# Fitting a nanobody to an archaeal winged helix-turn-helix protein

The starting design is a 119-residue nanobody that rests on its target mainly through CDR2 and nearby framework, with a little help from CDR3. The target is an ArnR1-like winged helix-turn-helix domain-containing protein from Archaea, and its sequence here may cover just one domain.

Target sequence: MELLKAIGFIKRGKNRKEIFMNLDKPMMPSELVMKIYKSNSNTYFNLVSRALSELKDKKLVEVVNPEERTGRIYRRTKEGEKVAKELK

Starting design: EVQLVESGGGLVQPGRSLTLSCAASGFTYDIILMGWYRQAPGKQRELVAAIVDDYPIYADSVKGRFTISRDNAKNSIYLQMNSLRPEDTALYYCARLARISSTTYRLYWGQGTQVTVSS

All structures and changes in binding described here are computed, not measured. Numbering runs sequentially along each chain and follows no antibody scheme. Residues belong to the binder unless marked as the target's.

Val52, Asp53, Tyr55 and Ile57 gather around target Pro26, while Leu47 and Ile57 lie against target Ile73. Leu97 meets target Val64 and Asn65, and Tyr37 leans on target Glu68. Salt bridges join Arg45 to target Glu68, Asp53 to target Arg75, and Lys63 to target Glu31.

## CDR1 and CDR3 at the edge of the interface

Problem: Assume Asp30Pro is introduced. Is binding to the target predicted to drop?

Solution: No, it is predicted to stay level. Neither aspartate nor proline makes lasting contact from this CDR1 position, which probably explains the tolerance. Leu97 loses touch with target Asn65 at no evident cost. The starting design remains the running best.

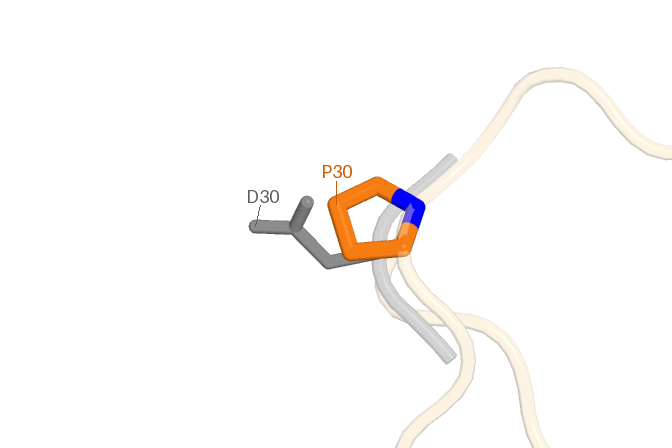
Asp30Pro is shown with the old side chain gray and the new one orange; target residues, blue in close-ups, are too distant to appear here. In every panel, a dashed line is a polar contact in that particular model; the text follows the consensus of the predictions, so the two can differ.

Problem: Would the Tyr105Arg candidate outcompete the running best for the target?

Solution: Yes, it is predicted to, and it becomes the running best. Tyr105 in CDR3 has no stable partner, whereas arginine forms a salt bridge with target Glu62 and a hydrogen bond to the backbone of target Val64. These gains apparently outweigh the nearby positive charge of target Arg75.

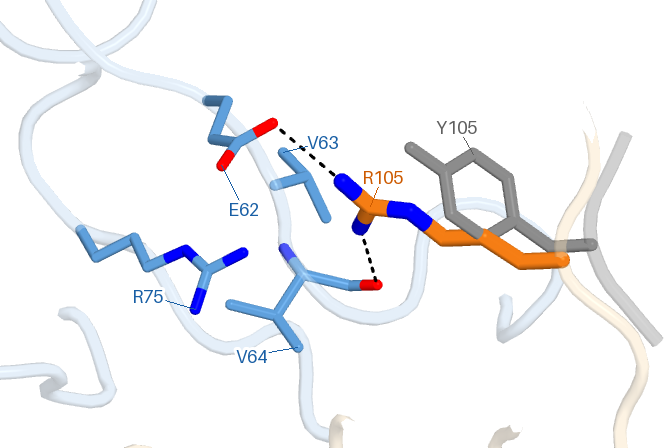
Tyr105Arg is shown with target Glu62, Val63, Val64 and Arg75.

Problem: What's the binding verdict on Leu33Phe?

Solution: Indifferent: no real change is predicted. Leu33 in CDR1 only grazes the target, while the larger ring settles against target Asn65, Pro66 and Ile73. Asp53 and Leu107 also gain packing, but Tyr37 and Arg45 let go of target Glu68, and Leu47 leaves target Gly71. Gains and losses seem to cancel, and leucine stays.

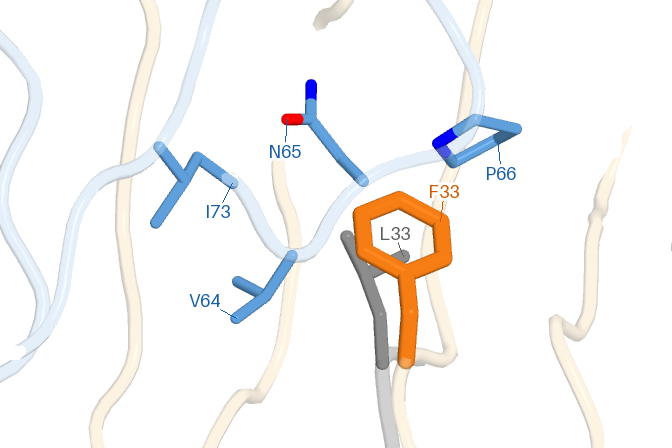
Leu33Phe is shown with target Val64, Asn65, Pro66 and Ile73.

## CDR2 and its neighbouring loops

Problem: Suppose Ile57Val is made. Is binding predicted to drop?

Solution: No, it is predicted to rise, and Val57 is carried forward. Isoleucine at this CDR2 position contacts target Pro26, Met28 and Ile73; valine gives up the methionine. Tyr58 gains a backbone hydrogen bond to target Glu31, while Asp60 loses its bond to target Ser30. The smaller side chain may let the adjacent backbone settle closer.

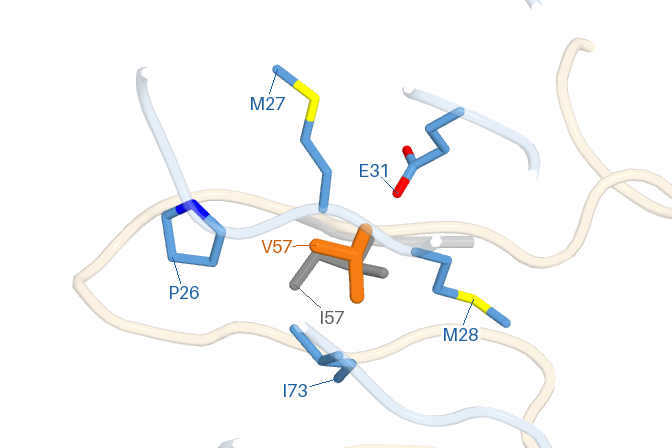
Ile57Val is shown with target Pro26, Met27, Met28, Glu31 and Ile73.

Problem: Would a candidate combining Pro56Gly, Ala98Val and Ile100Leu outcompete the running best?

Solution: Yes, it is expected to, and all three mutations join the running best. Position 56 in CDR2 brushes target Glu31 before and after, and CDR3 positions 98 and 100 still make no lasting contact. Leu97 even loses its packing against target Val64. The contacts do not explain the gain, and no single mutation can take the credit.

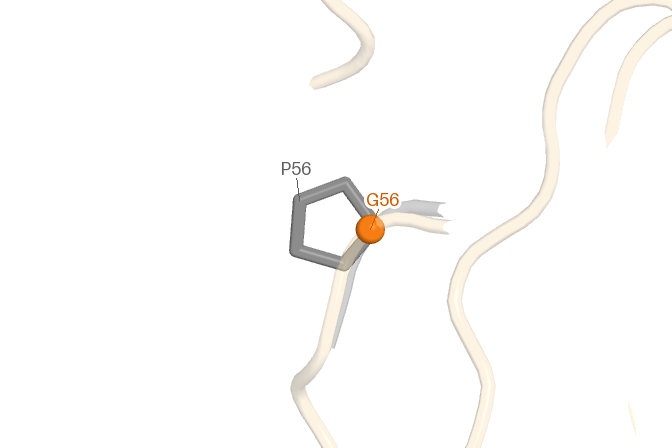
Pro56Gly is shown, with no target residue near enough to draw.

Problem: What's the binding verdict on Val57Ile?

Solution: Unfavorable: weaker binding is predicted, so valine stays. In the running best, Val57 now nestles among target Pro26, Met27, Met28 and Ile73. Restoring isoleucine forfeits target Met27, and Val52 comes away from target Ile73. This again suggests that an extra methyl group fits poorly here.

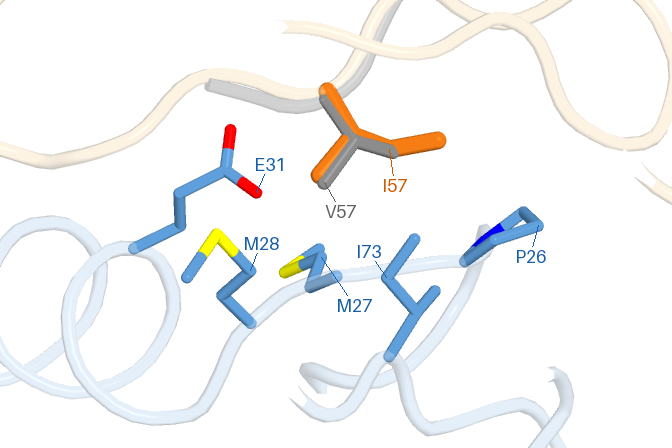
Val57Ile is shown with target Pro26, Met27, Met28, Glu31 and Ile73.

Problem: Assume Ile32Trp, Tyr55Ile and Arg105His are introduced together. Is binding predicted to drop?

Solution: Yes, it is predicted to drop sharply, and none is kept. Trp32 in CDR1 rests on target Val64, which isoleucine only skims. However, Ile55 keeps target Pro26 while losing target Lys25, and His105 trades the hydrogen bond to target Val64 for a glancing contact with target Glu67. Asp60 also loses a hydrogen bond to target Asn40, although Arg99 escapes the like charge of target Arg75. The losses plausibly dominate, but the blame cannot be divided among the mutations.

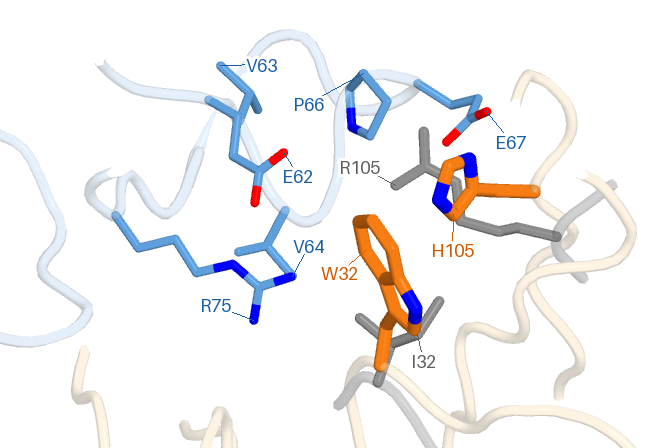
Arg105His and Ile32Trp are shown with target residues including Glu62, Val64, Glu67 and Arg75.

## The face that meets target Pro26, Glu31 and Ile73

Problem: Would the Tyr58Val candidate outcompete the running best?

Solution: No, it is predicted to lose, and tyrosine stays. Tyr58 in CDR2 makes a backbone hydrogen bond to target Glu31, whereas valine merely brushes target Met28 and Glu31. The salt bridge from Lys63 to that glutamate also disappears. A side chain can influence where its backbone lies, which may be tyrosine's role here.

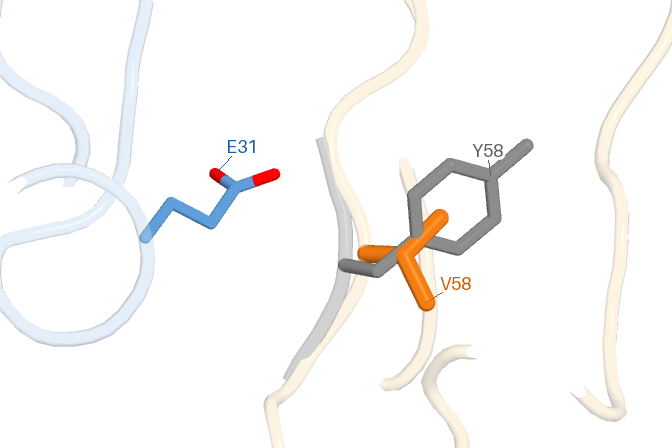
Tyr58Val is shown with target Glu31.

Problem: What's the binding verdict on Leu33Gln, Val52Ala and Tyr55Asn together?

Solution: Strongly unfavorable: much weaker binding is predicted, and the candidate is dropped. In the running best, Val52 contacts target Pro26, Val64 and Ile73, Tyr55 covers target Lys25 and Pro26, and Leu33 lies at the fringe. The candidate cannot be placed reliably, so its contacts are unknown. Smaller or more polar side chains may remove too much nonpolar surface.

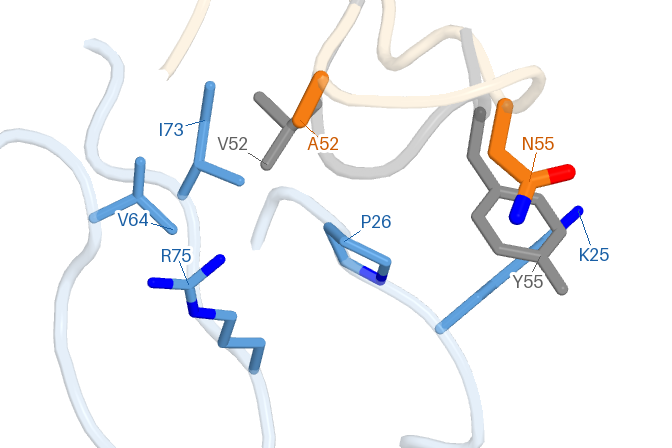
Val52Ala and Tyr55Asn are overlaid on the earlier design's pose, with target Lys25, Pro26, Val64, Ile73 and Arg75.

Problem: Assume Tyr58Asp is introduced. Is binding predicted to drop?

Solution: Yes, it is predicted to drop, so the running best stands. The backbone hydrogen bond to target Glu31 goes, and aspartate puts a negative charge beside that glutamate. Val57 also loses target Pro26, and Asp60 loses target Asn40. Repulsion may contribute, but neutral valine also fares worse, so charge is unlikely to be the whole explanation.

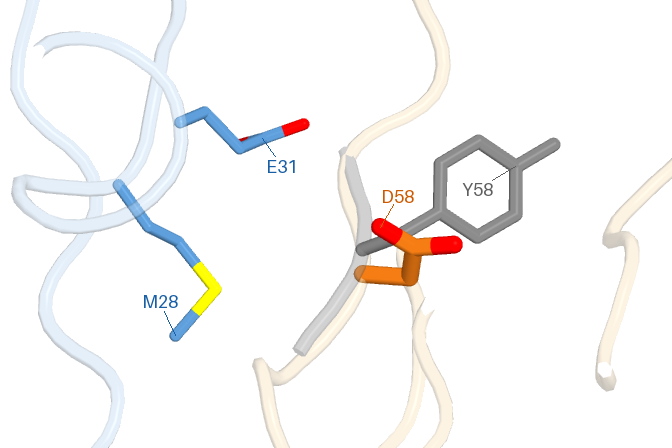
Tyr58Asp is shown with target Met28 and Glu31.

Problem: Would the Tyr55Leu candidate beat the running best to the target?

Solution: No, it is expected to lose and is set aside. Tyrosine spans target Lys25 and Pro26, while leucine holds only the lysine. Aromatic rings often pack well against proline, so being hydrophobic is probably not enough here.

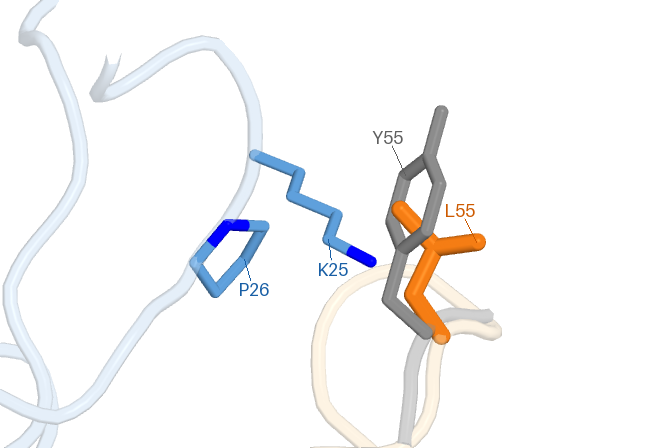
Tyr55Leu is shown with target Lys25 and Pro26.

Problem: What's the binding verdict on Tyr55Phe?

Solution: Indifferent: predicted binding is about the same. Phenylalanine preserves the contacts with target Lys25 and Pro26, suggesting that the ring matters and the hydroxyl is dispensable. The running best retains tyrosine.

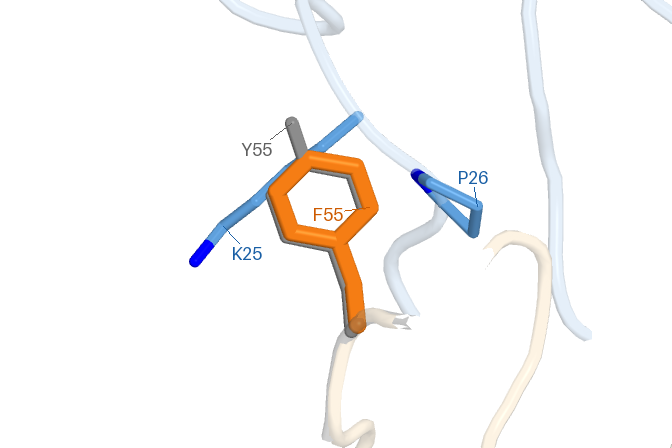
Tyr55Phe is shown with target Lys25 and Pro26.

Problem: Suppose Ala50Leu is made. Is binding predicted to drop?

Solution: Yes, a steep drop is predicted, and alanine stays. Both side chains at this CDR2 position only graze target Ile73. Elsewhere, Leu33 gains packing against target Asn65 and Asp60 loses its bond to target Asn40. These modest shifts hardly explain so large an effect, though leucine might crowd its neighbours.

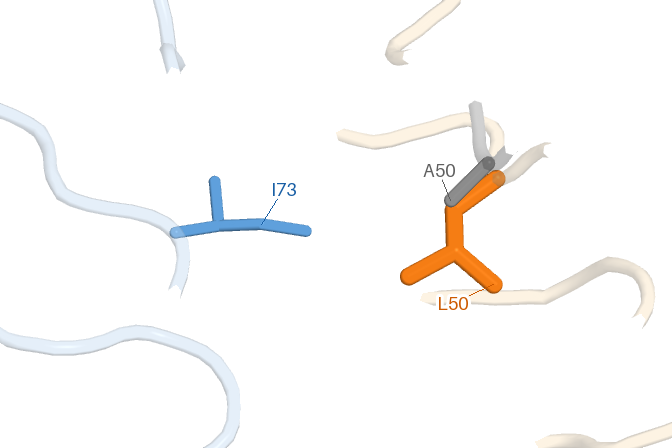
Ala50Leu is shown with target Ile73.

## Across CDR2 and CDR3

Problem: Would a candidate with Val52Leu, Tyr58Lys and Leu97Ile outcompete the running best?

Solution: No, it is predicted to lose by a wide margin and is discarded. The mutations alter Val52 at the nonpolar centre, Tyr58 beside target Glu31, and Leu97 against target Asn65. No trustworthy arrangement of the complex emerges, so neither the new contacts nor each mutation's share can be read.

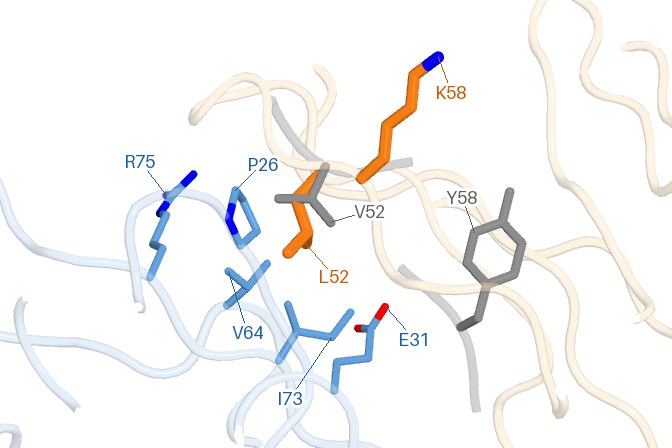
Val52Leu and Tyr58Lys are overlaid on the earlier design's pose, with target Pro26, Glu31, Val64, Ile73 and Arg75.

Problem: What's the binding verdict on Val98Leu?

Solution: Indifferent: no real change is computed, and valine stays. Neither side chain engages the target steadily from this CDR3 position, which may be why either serves. Val52 slips off target Ile73 without an evident penalty.

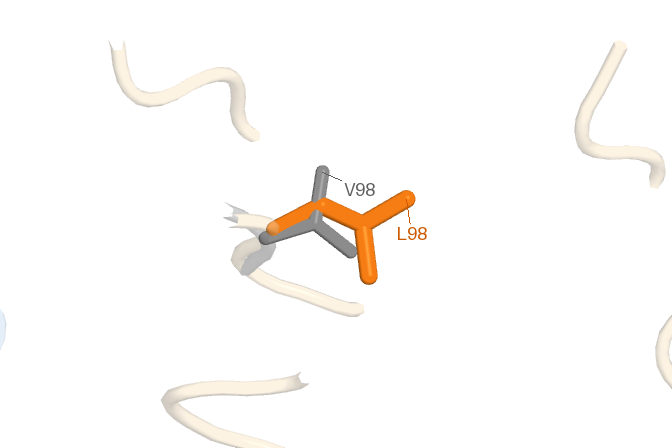
Val98Leu is shown, with no target residue near enough to draw.

Problem: Assume Tyr58Lys is introduced alone. Is binding predicted to drop?

Solution: Yes, it is predicted to drop, and tyrosine is retained. Despite its positive charge, lysine forms no salt bridge with target Glu31 and only skims it and target Met28. The backbone hydrogen bond and the Lys63 salt bridge both vanish, and Val57 loses target Met28. Neutral, negative and positive replacements all lose that hydrogen bond, suggesting that tyrosine's shape helps position this segment.

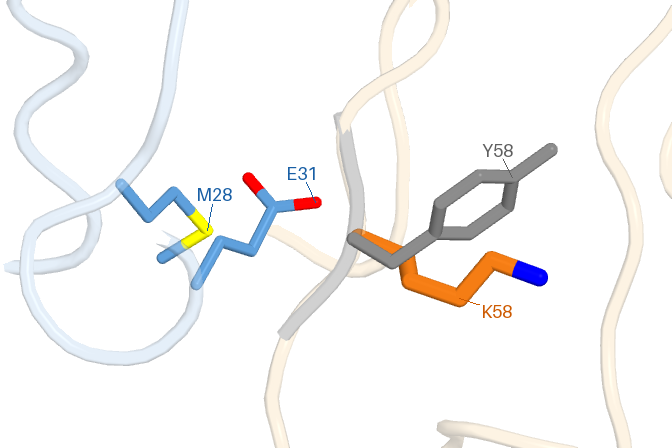
Tyr58Lys is shown with target Met28 and Glu31.

## The whole interface

The best design overall carries Pro56Gly, Ile57Val, Ala98Val, Ile100Leu and Tyr105Arg. It is predicted to bind far better than the starting design, with moderate confidence in its modelled interface.

Final design: EVQLVESGGGLVQPGRSLTLSCAASGFTYDIILMGWYRQAPGKQRELVAAIVDDYGVYADSVKGRFTISRDNAKNSIYLQMNSLRPEDTALYYCARLVRLSSTTRRLYWGQGTQVTVSS

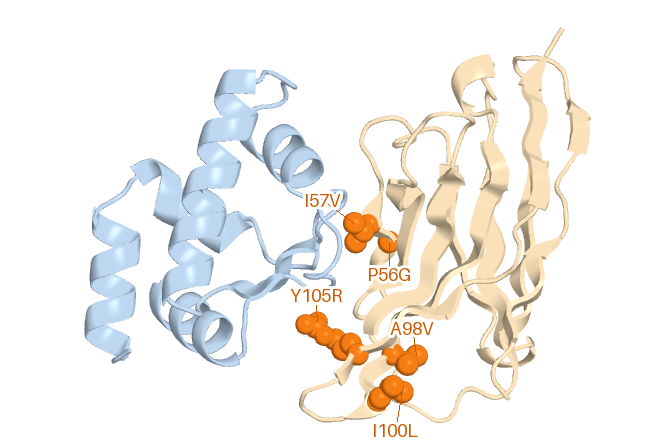
The final complex is shown with the target pale blue, the binder pale orange, and side chains that differ from the start as orange spheres.

The predictions favor a close nonpolar fit around target Pro26 and Ile73: valine over isoleucine at binder position 57, an aromatic ring at 55, and a small alanine at 50. Val52 is central to this patch, although its replacements are tested only alongside other mutations.

Around that centre, they favor tyrosine at 58, with its backbone bonded to target Glu31, and arginine at 105. That arginine's hydrogen bond to target Val64 persists in the final model, while its salt bridge does not. Arg45, Asp53 and Lys63 supply charges complementary to target Glu68, Arg75 and Glu31, respectively, and Asp60 bonds to target Asn40.

Binder positions 30, 33 and 98 tolerate the single mutations tried. The predictions argue against adding bulk at 50 or 57, removing the ring at 55, or trading Tyr58 for a small or charged side chain, even one whose charge seems to suit the target.